Mutating a nanobody against a Lysobacter diphosphokinase

The target was 2-amino-4-hydroxy-6-hydroxymethyldihydropteridine diphosphokinase from Lysobacter.

Target sequence: MSATALICLGASDGPRAENLLEAGAQLLAEPGTSLAAVSGLYGDRHYLHTGDATLNLVLALDWRDPPQPQALERRFKRIEAGFGRQRDPRRRMPVPLDIDLLGALDADGPRWQPRYDPGRGYLFHGLSQLPLAPLQAALDALQRQRGFRGEDNAHGFYAYAGVGFVRRYLIERAAQLRDAGQREAG

Starting nanobody, numbered sequentially along the chain: QVQLQESGGGLVQAGGSLRLSCAASGQTFSLNVVGWFRQAPGKEREFVALIFWRRGSTYYADSVQGRFTISRDNAETTVYLQMNSLKPEDTAVYYCAASSIAIDTRAEPYNYWGQGTQVTVSS

Every structure here, and every gain or loss in binding, was computed rather than measured.

The first trial put N32→R into the nanobody's CDR1, and it was predicted to be detrimental to binding. Neither the starting design nor the variant could be placed reliably on the target, so no contacts explained the loss. The starting design was kept.

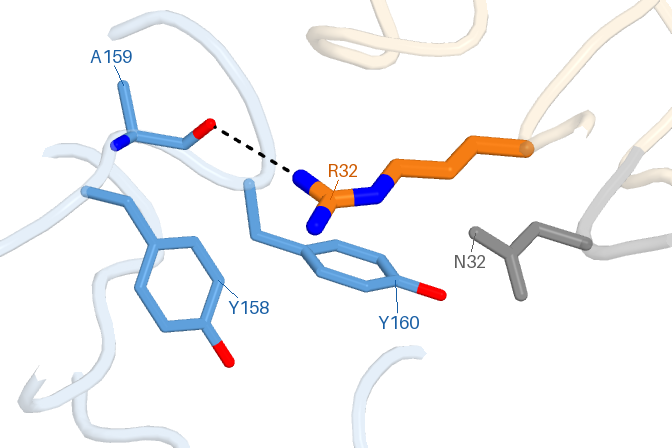
N32→R with target Y158, A159 and Y160, showing the old side chain in gray, the new one in orange and target residues in blue. The close-ups each come from a single predicted structure, whose polar contacts are dashed; the text counts only contacts that most of the models share.

In trial 2, F52→V and Y59→K in CDR2 made the nanobody a less potent binder in the prediction. Two aromatic rings gave way to a small branched side chain and a flexible, charged one, but the binding position was again too uncertain to say why that hurt. Both mutations were dropped.

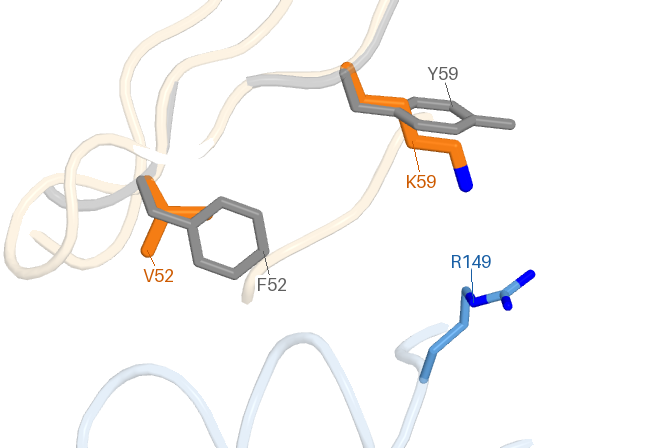
F52→V and Y59→K with target R149, the old binder laid onto the new pose.

Trial 3 combined R55→G in CDR2 with A102→G in CDR3, and the variant looked like a far better binder in the model. A well-defined complex appeared, with the backbone of G55 hydrogen bonding to the target's helical E18 and G102 just brushing target Y160. Glycine may have let CDR2 turn tightly around the glutamate, though neither mutation was tested alone. This became the best design so far.

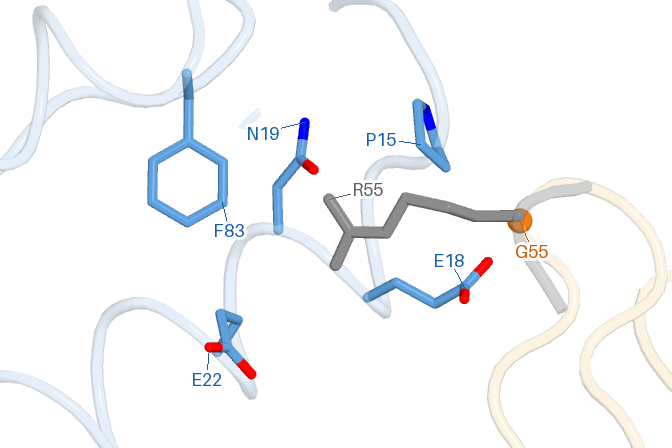
R55→G with target P15, E18, N19, E22 and F83.

Applied to that design in trial 4, I103→V in CDR3 was predicted to benefit binding. Both residues made a backbone-to-backbone hydrogen bond with target Y160, which lies in a strand, and both packed against Y160 and the target's helical F165. The unchanged contacts did not explain the gain, though valine, one carbon smaller, may have fitted more comfortably between the rings. V103 was carried forward.

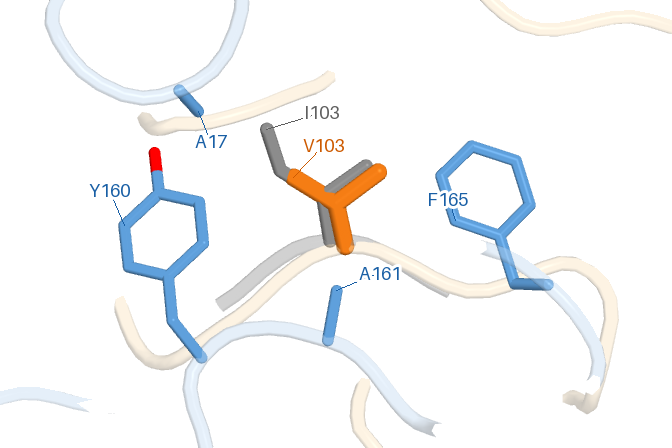
I103→V with target A17, Y160, A161 and F165.

Trial 5 brought in Y59→L and the CDR3 mutation D104→G, leaving the modelled binder much less potent than the best design so far. Y59 had lain against target F165, Y169 and E172 and hydrogen bonded to E172, whereas leucine reached only F165. D104 had grazed target G162 and F165, and glycine grazed just F165. Although binder V103 gained contact with target A161, losing tyrosine's reach along the helix probably mattered more. The pair was discarded.

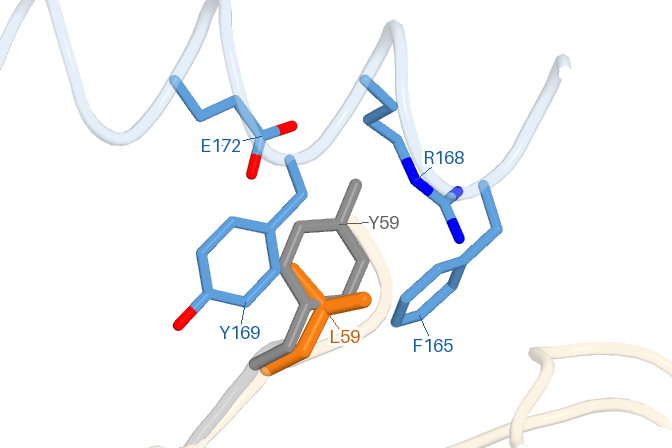
Y59→L with target F165, R168, Y169 and E172.

The trial 6 variant, with S57→I in CDR2 and V103→I, looked like a far worse binder by prediction. S57 had hydrogen bonded to target E18 through both backbone and side chain. Isoleucine, which has no hydroxyl, packed against E18 and target Y169 but made neither bond. I103 held on to target Y160 while losing F165.

Hydrogen bonds also vanished from binder N32 to target Y160, from G56 to E18 and from T105 to R168, with only new packing of Y59 against target R168 in return. The spread of changes suggested that the whole interface had shifted, and neither mutation was kept.

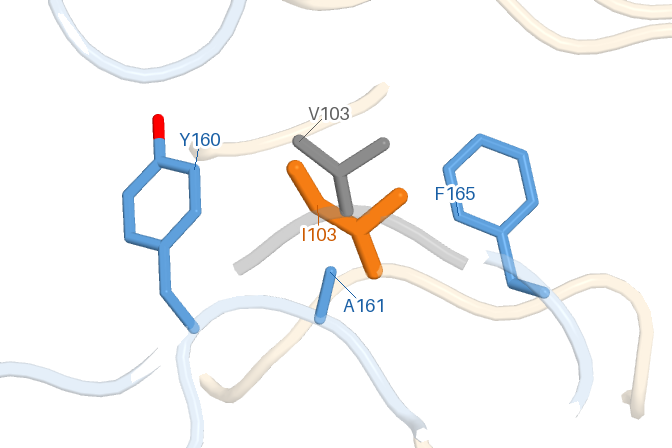
V103→I with target Y160, A161 and F165.

In trial 7, F52→L and G102→N were predicted to be highly detrimental to binding. F52 had rested against target E18, L21 and F165, bridging two helices, while G102 had only skimmed Y160. The variant had no dependable position on the target. Leucine may have been too small to replace the ring, but the asparagine could also have contributed. Both were set aside.

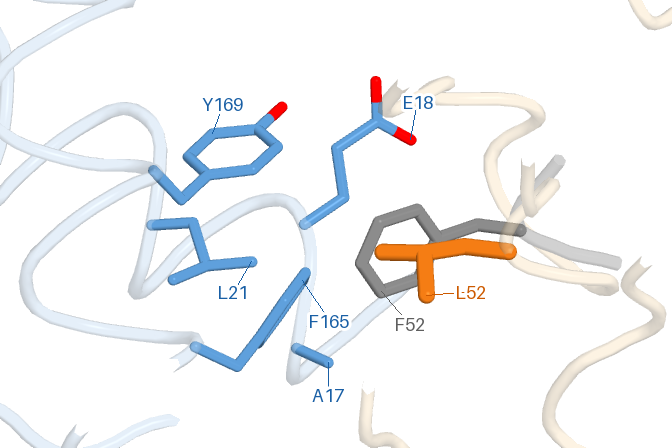
F52→L with target A17, E18, L21, F165 and Y169.

Trial 8 tried S57→T and V103→W, which sharply reduced the binder's expected potency. The model no longer settled on a complex, so neither the bonds from position 57 to target E18 nor the one from 103 to target Y160 could be traced. Tryptophan plausibly crowded a site where valine had already done better than isoleucine, and threonine's extra methyl may have added to the trouble. The best design so far was unchanged.

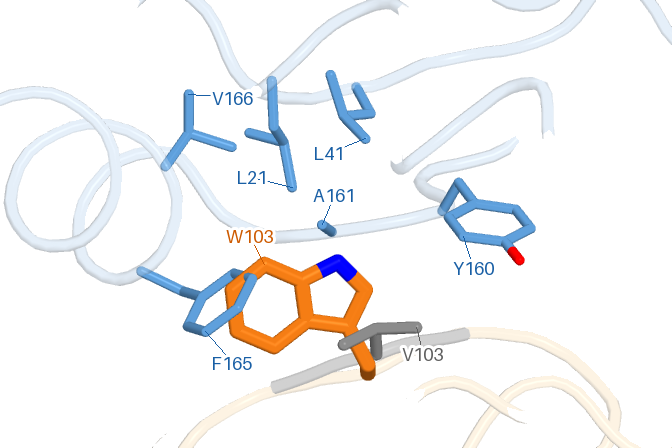
V103→W with target L21, L41, Y160, A161, F165 and V166, the variant laid onto the earlier design's pose.

With N32→Y and F52→K, the trial 9 variant looked like a much worse binder in the computation. N32 had both packed against target Y160 and hydrogen bonded to it, and F52 had covered the greasy L21 and F165. No convincing arrangement remained. A charged lysine would be expected to suit that hydrophobic patch poorly, even with target E18 nearby, and tyrosine may have been too bulky at 32. Neither was retained.

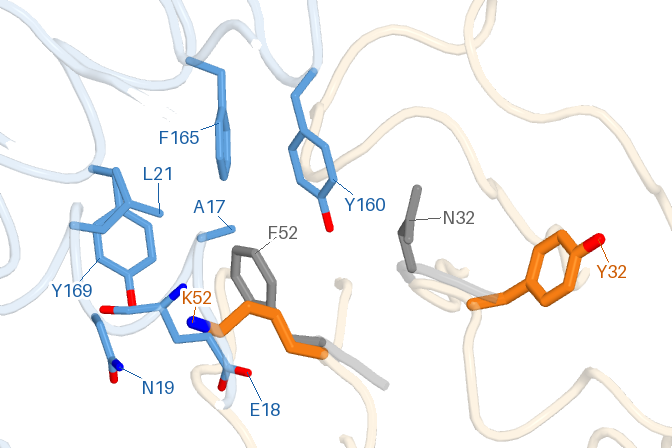
F52→K and N32→Y with target E18, L21, Y160, F165 and Y169, the variant laid onto the earlier design's pose.

Trial 10 paired R54→Y in CDR2 with T105→N in CDR3, and was predicted to harm binding. R54 had packed against P15 in a target loop, whereas tyrosine only glanced off target E18. N105 stayed on target F165 but lacked threonine's hydrogen bond to R168.

That arginine instead formed a salt bridge with D62 in the nanobody framework. Meanwhile binder F52 lost target L21, and Y59 lost its packing and hydrogen bond with target E172. The new salt bridge apparently could not make up for these losses, and the variant was dropped.

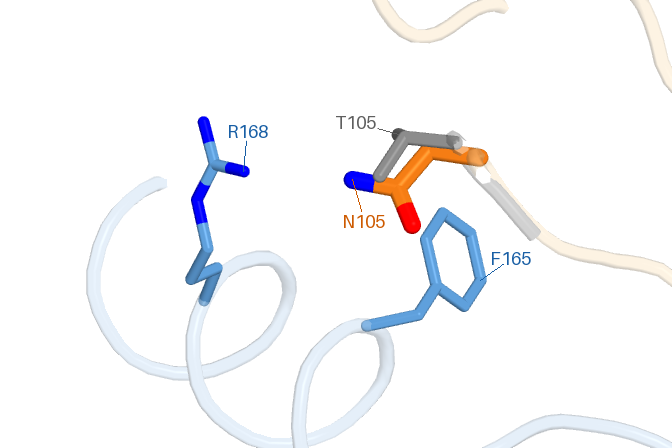
T105→N with target F165 and R168.

In trial 11, N32→R and the CDR3 mutation I101→N lowered the predicted potency relative to the best design so far. Arginine still packed against target Y160 but lost the hydrogen bond, while position 101 made only faint contact with Y160 either way. The compact asparagine at 32 seemed better placed to make that bond. Neither mutation went forward.

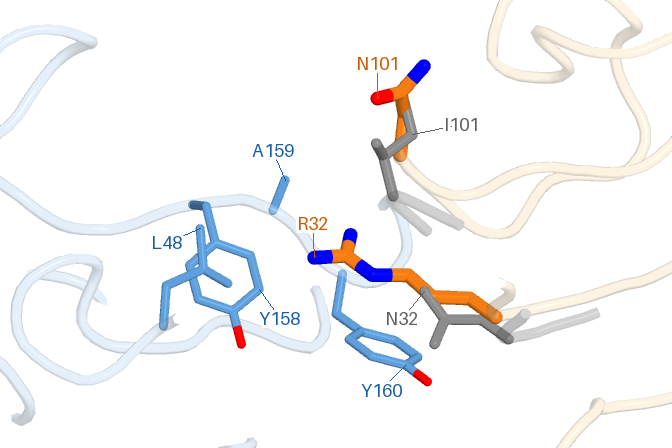
N32→R and I101→N with target L48, Y158, A159 and Y160.

The trial 12 variant carried G102→M and P109→A, both in CDR3, and looked like a better binder in the prediction. Where glycine had hardly reached target Y160, methionine packed against both Y160 and A161. Position 109 had no lasting contact with the target before or after. Methionine's flexible, nonpolar side chain was the likelier source of the gain, though removing the proline could have reshaped the loop. This became the best design so far.

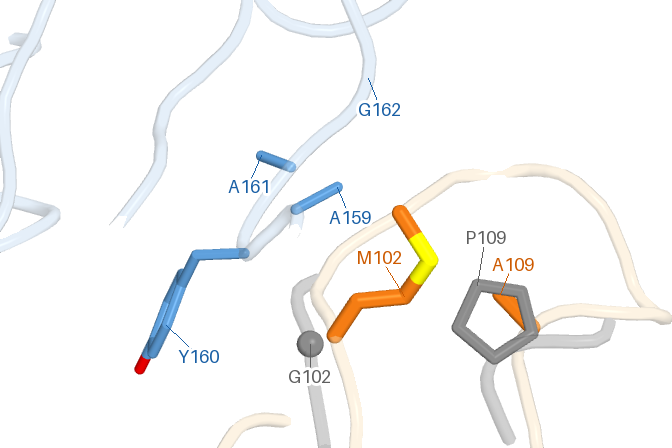
G102→M and P109→A with target A159, Y160, A161 and G162.

Applied in trial 13, the CDR2 mutations L50→Y and Y59→M were predicted to be very damaging to binding. L50 had packed against target F165, and Y59 against F165, Y169 and E172, but the variant could not be positioned with confidence. A ring at 50 may have crowded F165, while methionine lacked tyrosine's flat face and hydroxyl. Both were rejected.

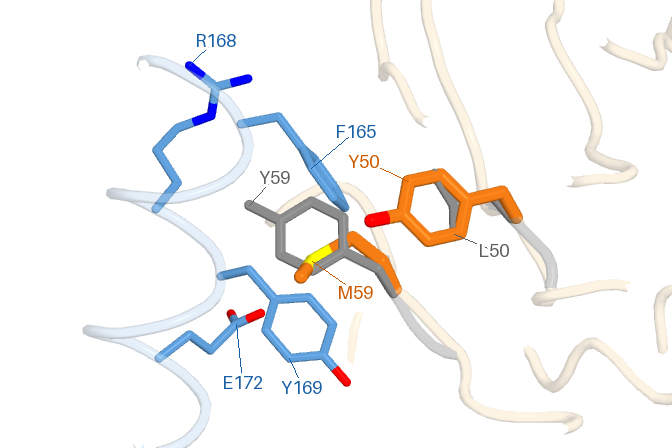
Y59→M and L50→Y with target F165, R168, Y169 and E172, the variant laid onto the earlier design's pose.

Trial 14 combined F52→L with Y59→H, rendering the binder far less potent in the model. Leucine touched target E18 but lost L21 and F165. Histidine packed against F165 and hydrogen bonded to target E172, yet no longer packed against Y169 or E172.

Elsewhere, binder S57 picked up target Y169, V103 gained packing with A161 and a backbone bond with G162, and T105 slipped off F165. These rearrangements seemed a poor substitute for two large rings, and the pair was not kept.

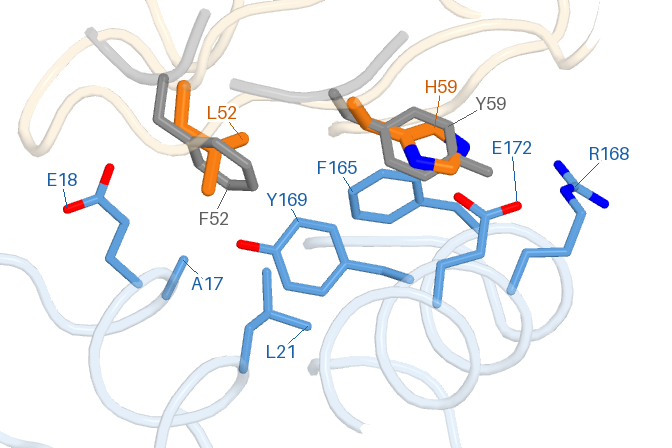
Y59→H and F52→L with target A17, E18, L21, F165, R168, Y169 and E172.

With N32→V and G55→S in trial 15, the variant looked like a far worse predicted binder. N32 had hydrogen bonded to target Y160 and the G55 backbone to target E18, and without these residues the placement became uncertain. Valine's side chain cannot hydrogen bond, and serine may have resisted a turn that glycine allows. Both mutations were discarded.

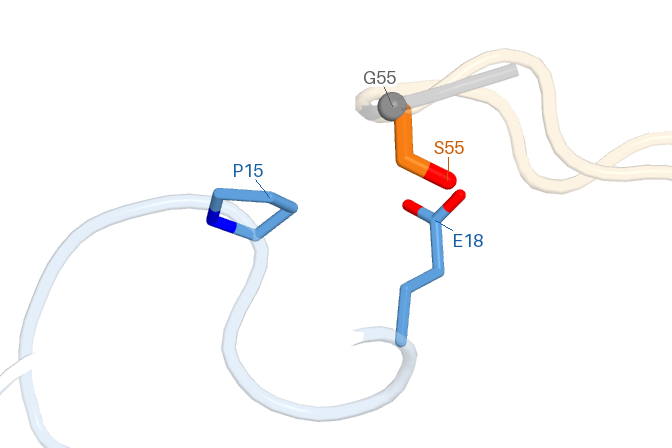
G55→S with target P15 and E18, the variant laid onto the earlier design's pose.

The best design overall came from trial 12, and differed from the start by R55→G, A102→M, I103→V and P109→A. It was predicted to bind far better than the starting nanobody, with a confidently modelled interface.

Final sequence: QVQLQESGGGLVQAGGSLRLSCAASGQTFSLNVVGWFRQAPGKEREFVALIFWRGGSTYYADSVQGRFTISRDNAETTVYLQMNSLKPEDTAVYYCAASSIMVDTRAEAYNYWGQGTQVTVSS

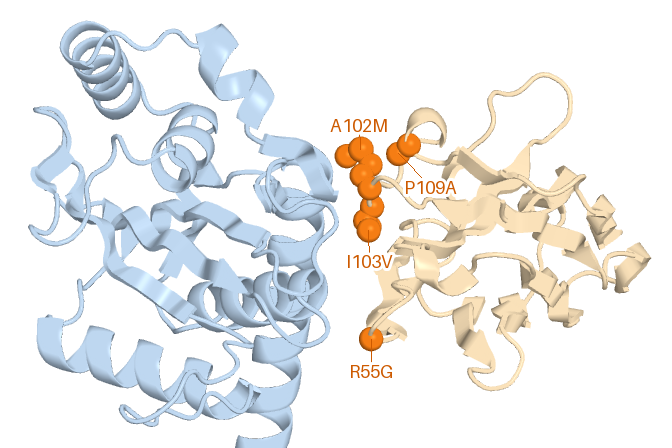
The whole final complex, with the target in pale blue, the binder in pale orange and the side chains that differ from the start as orange spheres.

Most mutations came in pairs, so the preferences at single positions were largely inferred. Against the target's two helices, the predictions favored large aromatics: phenylalanine at binder position 52 across E18, L21 and F165, and tyrosine at 59 across F165, Y169 and E172. Binder L50 and T105 added packing on F165, with T105 also hydrogen bonding to target R168. Around target E18 they favored the small G55, G56 and S57, which supplied backbone and hydroxyl hydrogen bonds, while R54 rested on target P15.

Along the target strand at Y160 and A161, the predictions favored a hydrogen-bonding asparagine at binder position 32, a nonpolar methionine at 102, and valine at 103 with its backbone paired to Y160. They argued against shrinking or charging the aromatics at 52 and 59, replacing N32, or adding bulk at 50, 55, 57 or 103. One possible weakness remained untested: binder D62 sat close to the like charge of target E172.